The binder covered a mostly helical surface of the target, a co-chaperone DjlA N-terminal domain-containing protein from Lentisphaerota. Aromatic and aliphatic side chains lay on one side of this surface, and acidic ones on the other.

Target sequence: MELADPKVIYADILIALANADDIVDPREREMLDGIFTQMGLGEETVAKLWLTPRTLDVAEALLKDITDARFKRCLLKDCYLLAYADEDIEPGESKFIKAMQGASGLDDDVVDAIGEWVETAVAQQRKAAELFE

Starting binder, a nanobody: DVQLVESGGGLVQPGGSLRLSCAASESISVLNSMAWYRQGPGEQRELVAVIRPFDNLRYADSVKGRFTISRDNAKNMVYLLMSNLRPEDTAVYYCNRLHGGPWGQGTQVTVSS

Co-folded model of the target and the binder:
């Protein structure tokens, strides 16, 4: 089924978030390409996705059609990681993430727990950078 | 654990306004869920307002349109702007993480003619 590859949908939404404010930070690009490689997405597929980023309303529609709760939790986690990484959250990113929170249909306590987890994960990453880099 | 200190309560006439403040001992980020609760005389503590990750806001029905939760992450502050206050808003108000740990002393709000 050529239209329903969950990995492609996942990447499509993250790329849309990265483009929410028109300019993609090289650090965000590197982070996303690492995620896509770990997911096993082919280089040609990823390159095509970067050429035609989705709009917010398309990304919402894509996520609403997903029923796998693990997919939704992982996606929201990666949205948070991408946006939180540089502490200066842009209005477009904030609007996009609020839309993904809603479209996911996840319970509020799950949404909150993911936020706490991401904050802890980023704090540990920053501590490691201070100690070992 | 994060320590939270509430302030800004007082005696106010019906229809009046107050702004409550909550000072956190540790950083507050856009990813934190912070909440205001209140407990009236002889009542159970109830959730009043929540600010969720990326400032997704929720309010109890009894305060919608009258109360506004906000935060200033650079100052580690959470606020509750209360307007058009009513006698039934009389309570001790507490700030906490949404599913957080120990309660502070709170700040008393009394709405009386």

Residues are numbered sequentially along each chain, not by an antibody scheme. All structures and outcomes were computed, and none was measured experimentally. Every mutation was in the binder, whose first two binding loops, CDR1 and CDR2, formed the starting interface.

## Variant 1: position 54

Phenylalanine 54 to methionine replaced a CDR2 ring that lay against the target's Tyr80, Ala83, Ile89 and Ile97. Predicted affinity fell, and the starting sequence remained the working design. The binder could not be placed reliably, perhaps because a flexible chain filled this hydrophobic patch less well than a ring.

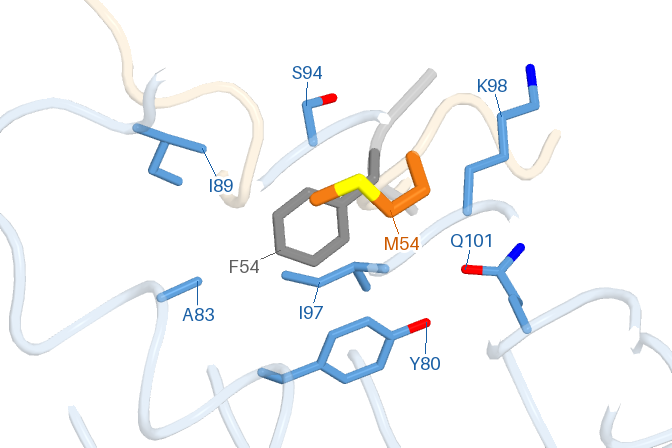
Phenylalanine 54 to methionine near target Tyr80, Ala83, Ile89 and Ile97, with the old side chain gray, the new one orange and the target blue. In every panel, a dashed line is a polar contact in that particular model; the text follows the consensus of the predictions, so the two can differ.

## Variant 2: position 33

Serine 33 to tyrosine enlarged a CDR1 residue that hydrogen-bonded to the target's Asp112. The complex was predicted to be less stable, and serine stayed. No dependable binding arrangement emerged; the ring may have been too bulky.

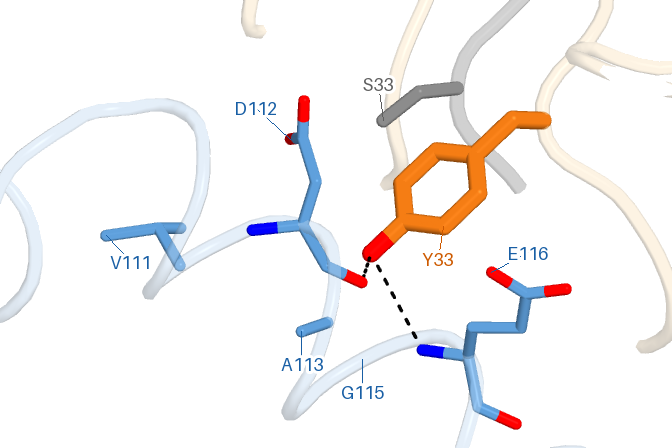
Serine 33 to tyrosine near target Asp112, Gly115 and Glu116.

## Variant 3: position 53

Proline 53 to isoleucine changed a CDR2 residue that touched the target's Tyr80 and Asp112 and made a backbone hydrogen bond to Gln101. Against the working design, predicted binding was stronger, and the mutation was kept.

The binder shifted, setting Ile53 against target Tyr80 and Gly115. Binder Ser33 now hydrogen-bonded to Glu119, and Leu31 gained a backbone bond to Tyr84, although CDR1 lost some packing on both target tyrosines. Glycine leaves room on a helix surface, which isoleucine plausibly filled.

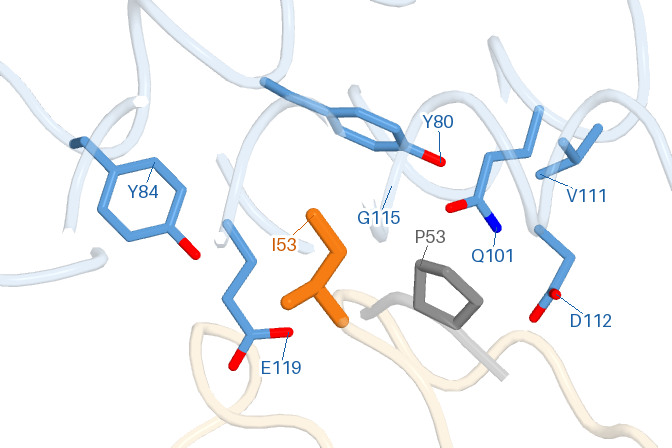
Proline 53 to isoleucine near target Tyr80, Asp112 and Gly115.

## Variant 4: positions 30, 33 and 56

Valine 30 to isoleucine, serine 33 to histidine and asparagine 56 to tryptophan came together. The old residues had contacted the target's Ile89, Glu119 and Val111, respectively. Predicted affinity dropped sharply, and all three were discarded. The binder's position became uncertain. Each mutation added bulk, but none could be singled out.

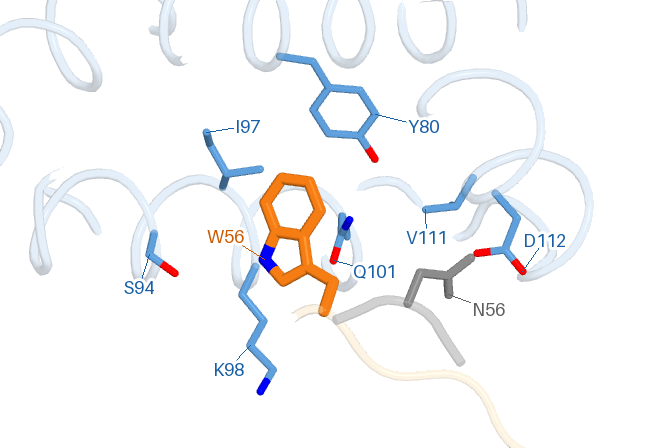
Asparagine 56 to tryptophan near target Lys98, Gln101 and Val111.

## Variant 5: positions 33, 55 and 56

This variant combined serine 33 to aspartate, aspartate 55 to asparagine and asparagine 56 to isoleucine. Ser33 had bonded to the target's Glu119, Asp55 had formed a salt bridge with Lys98, and Asn56 had touched Val111. The modelled complex was far less stable, so the set was dropped. No reliable fit was found. Placing an acid beside Glu119 and neutralizing the partner of Lys98 could both have hurt.

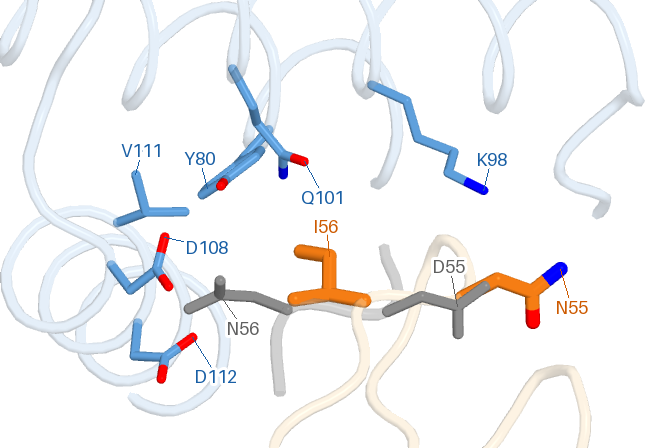
Asparagine 56 to isoleucine and aspartate 55 to asparagine near target Lys98 and Val111.

## Variant 6: position 33

Serine 33 to asparagine altered a residue whose side chain and backbone both hydrogen-bonded to the target's Glu119. Predicted binding was much weaker than the working design's, and serine was retained. The binder found no clear placement. Asparagine can also donate hydrogen bonds, so serine's small size probably mattered.

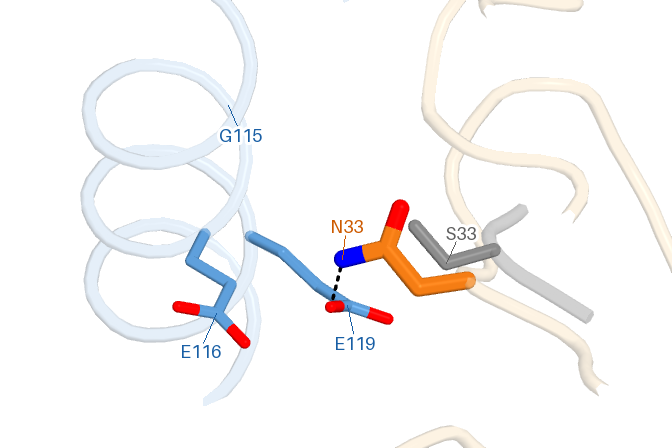
Serine 33 to asparagine near target Gly115, Glu116 and Glu119.

## Variant 7: position 31

Leucine 31 to alanine shortened a CDR1 residue that rested on the target's Tyr84 and Ile89, with a backbone bond to Tyr84. Computed affinity declined steeply, and leucine stayed. The complex could not be modelled with confidence; a methyl group presumably could not span those hydrophobic residues.

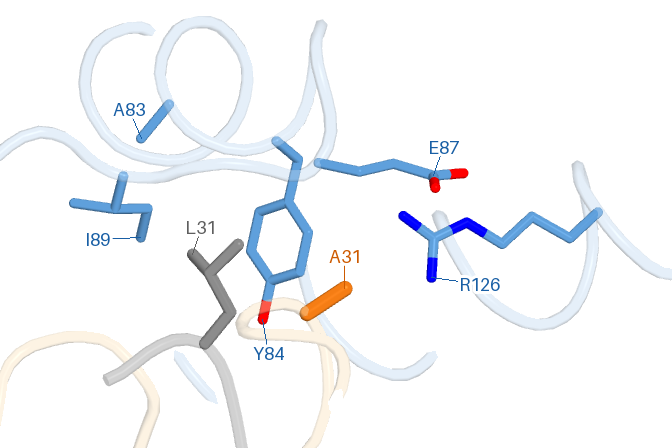
Leucine 31 to alanine near target Ala83, Tyr84 and Ile89.

## Variant 8: position 54

Phenylalanine 54 to leucine removed the ring now nestled among the target's Tyr80, Ala83, Ile89, Ser94 and Ile97. With leucine, the complex was expected to be much less stable, and the variant was set aside. Its arrangement was uncertain. As with methionine, hydrophobicity without the ring's size and flat shape seemed insufficient.

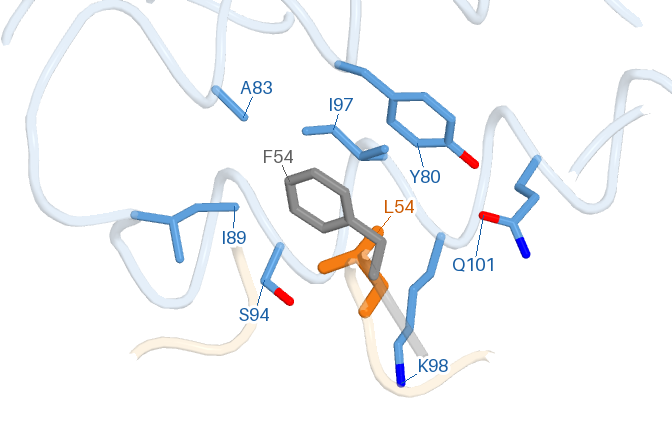
Phenylalanine 54 to leucine near target Tyr80, Ile89, Ser94 and Ile97.

## Variant 9: position 52

Arginine 52 to leucine took away a CDR2 charge that formed salt bridges with the target's Asp112 and Glu116. Predicted binding was stronger than before, and this became the working design.

Leu52 still lay against both acids. Binder Leu31 reached target Ala83 as Phe54 left it, and Phe54 and Asn56 gained hydrogen bonds to Lys98, which lost its salt bridge to Asp55. Exposed salt bridges often contribute little because water competes for the charges, so a compact side chain may have let the loops settle better.

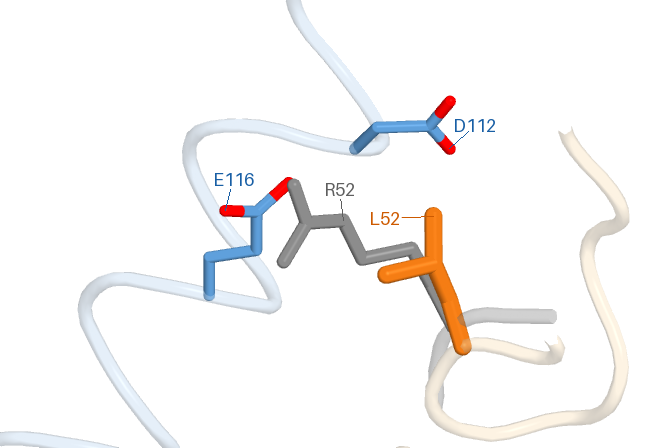
Arginine 52 to leucine beside target Asp112 and Glu116.

## Variant 10: positions 52, 53 and 99

Leucine 52 to alanine and isoleucine 53 to tyrosine accompanied histidine 99 to glutamate in CDR3. Leu52 had covered the target's Asp112 and Glu116, Ile53 had met Tyr80 and Gly115, and His99 had only grazed Glu116 and Thr120. Predicted affinity fell greatly, and none was kept. No trustworthy structure resulted, leaving lost packing, crowding and charge repulsion all possible.

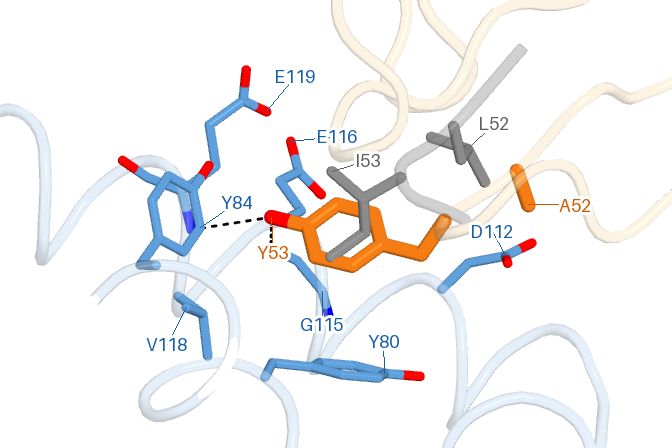
Isoleucine 53 to tyrosine and leucine 52 to alanine near target Tyr80, Asp112, Gly115 and Glu116.

## Variant 11: positions 56, 57 and 99

Asparagine 56 to arginine came with leucine 57 to isoleucine and histidine 99 to asparagine. Asn56 had hydrogen-bonded to the target's Lys98 and Asp112, while Leu57 had no lasting contact and His99 very little. The complex was predicted to be more stable, and all three were carried forward.

Arg56 lay along target Gln101, Val111 and Asp112 and formed salt bridges with Asp108 and Asp112; Ile57 and Asn99 made no persistent contact. Binder Asp55 regained its bridge to Lys98, while Arg58 lost one to Glu116. The new arginine's reach and charge offered a plausible explanation, though it was never tested alone.

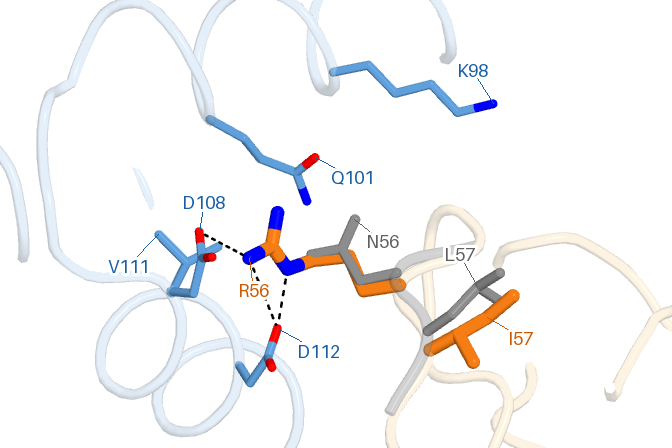
Asparagine 56 to arginine and leucine 57 to isoleucine, with target Gln101, Asp108, Val111 and Asp112.

## Variant 12: positions 31, 53 and 56

Leucine 31 to proline, isoleucine 53 to tyrosine and arginine 56 to glycine changed the residues facing the target's Tyr84, Gly115 and Asp108, respectively. Relative to the working design, modelled binding was far weaker, and the set was rejected. The binder had no well-defined position, perhaps because several contact points were disturbed at once.

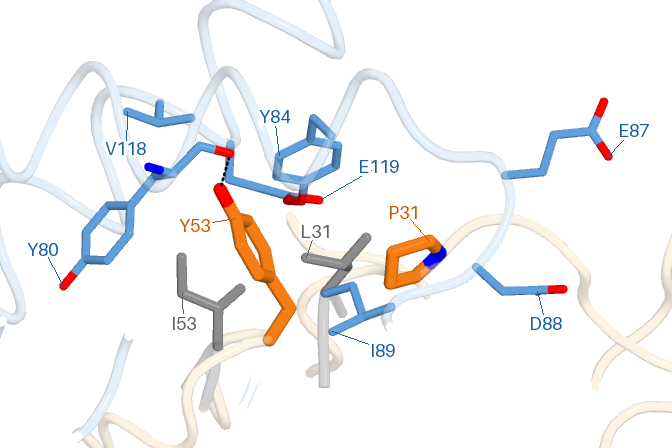
Isoleucine 53 to tyrosine and leucine 31 to proline near target Tyr80, Tyr84 and Ile89.

## Variant 13: positions 33, 52 and 56

Serine 33 to aspartate, leucine 52 to tyrosine and arginine 56 to lysine all faced the target's acids: Ser33 had contacted Glu119, Leu52 Asp112 and Glu116, and Arg56 Asp108 and Asp112. Predicted affinity worsened markedly, and the working design stood. No convincing complex emerged. Repulsion between Asp33 and Glu119 might have sufficed, so lysine's own effect remained unknown.

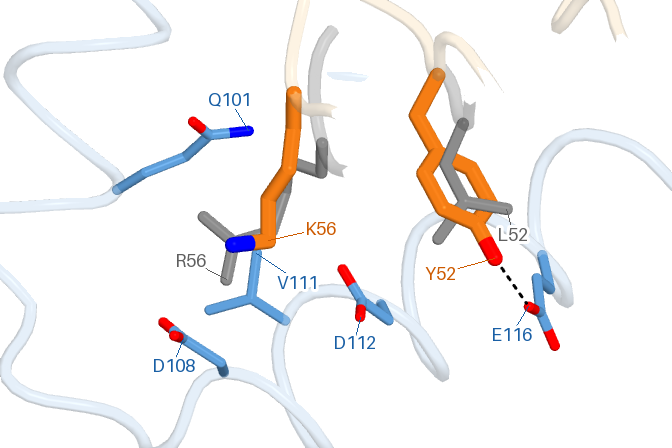
Arginine 56 to lysine and leucine 52 to tyrosine near target Asp108, Asp112 and Glu116.

## Variant 14: positions 52, 53 and 98

Leucine 52 to arginine, a reversion, joined isoleucine 53 to leucine and, in CDR3, leucine 98 to arginine. Both old leucines had touched the target's Glu116, and Ile53 had met Tyr80 and Gly115. The complex was expected to be less stable, so none was adopted.

Both new arginines formed salt bridges with target Glu116, and Arg52 also with Asp112. Leu53 kept isoleucine's contacts and added Glu119, while Arg56 lost its packing on Asp112. The arginines may have competed for the same acids, but the contacts did not clearly explain the decline.

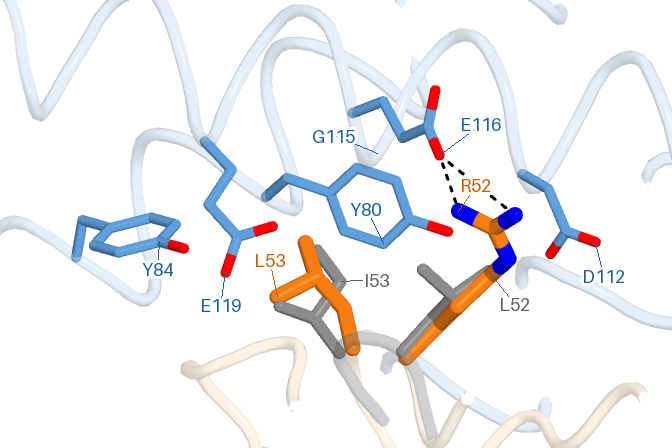
Isoleucine 53 to leucine and leucine 52 to arginine near target Tyr80, Asp112, Gly115 and Glu116.

## Variant 15: positions 33, 54 and 56

Serine 33 to proline, phenylalanine 54 to serine and arginine 56 to asparagine replaced the binder's partners for target Glu119, the Tyr80 patch and the Asp108–Asp112 pair. Predicted binding was much weaker than the working design's, and all were discarded. The binder could not be positioned with any certainty, plausibly because a hydroxyl, a ring and a charge were lost together.

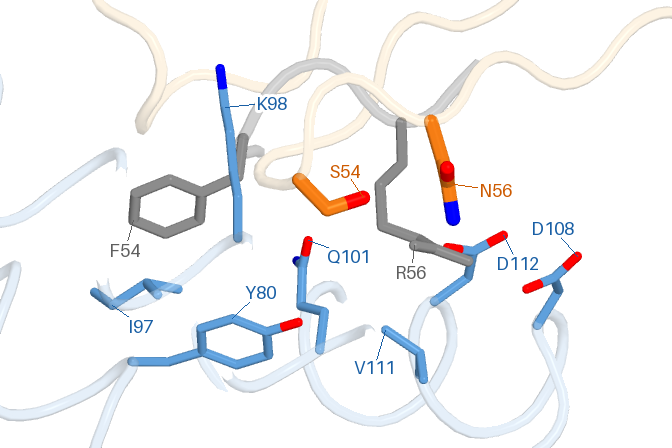
Phenylalanine 54 to serine and arginine 56 to asparagine, overlaid on the earlier design's pose near target Tyr80, Ile97 and Asp112.

## Variant 16: position 31

Leucine 31 to proline, now alone, changed the residue lying on the target's Ala83, Tyr84 and Ile89. Computed affinity fell heavily, and leucine was retained. Pro31 kept its packing and backbone bond at Tyr84 but lost the other two contacts, and binder Ile53 moved from Tyr80 and Gly115 to Tyr84. Like alanine, proline probably lacked leucine's reach.

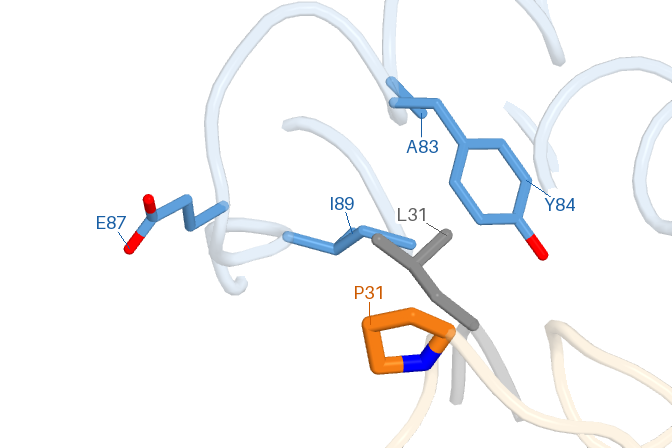
Leucine 31 to proline near target Ala83, Tyr84 and Ile89.

## What this target wants

Variant 11 was the best overall, with a confidently modelled interface and far stronger predicted binding than the start. It carried arginine 52 to leucine, proline 53 to isoleucine, asparagine 56 to arginine, leucine 57 to isoleucine and histidine 99 to asparagine.

Final sequence: DVQLVESGGGLVQPGGSLRLSCAASESISVLNSMAWYRQGPGEQRELVAVILIFDRIRYADSVKGRFTISRDNAKNMVYLLMSNLRPEDTAVYYCNRLNGGPWGQGTQVTVSS

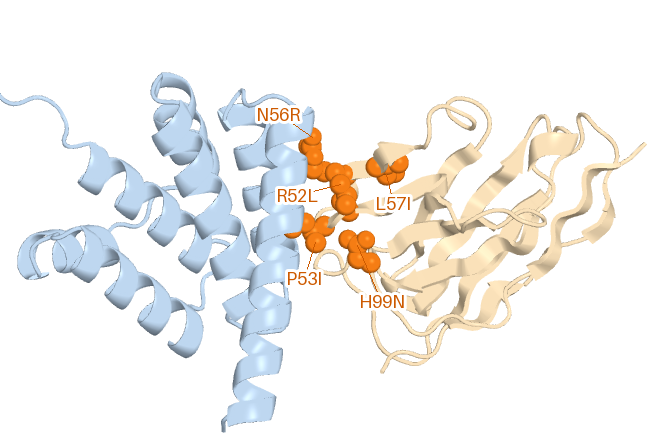
The whole final complex, with the target pale blue, the binder pale orange and the changed side chains as orange spheres.

The predictions favored three hydrophobic anchors on the binder: leucine at 31 against target Ala83, Tyr84 and Ile89, isoleucine at 53 over Tyr80 and Gly115, and an aromatic ring at 54 among Tyr80, Ile89 and Ile97. Facing the target's acids, they favored a small serine at 33 for Glu119 and leucine rather than arginine at 52. Arginine at 56 paired with target Asp108 and Asp112, and aspartate at 55 with Lys98, though neither was tested in isolation.

The predictions argued against shortening Leu31, removing the ring of Phe54, enlarging Ser33, or adding positive charge simply because the target surface was acidic.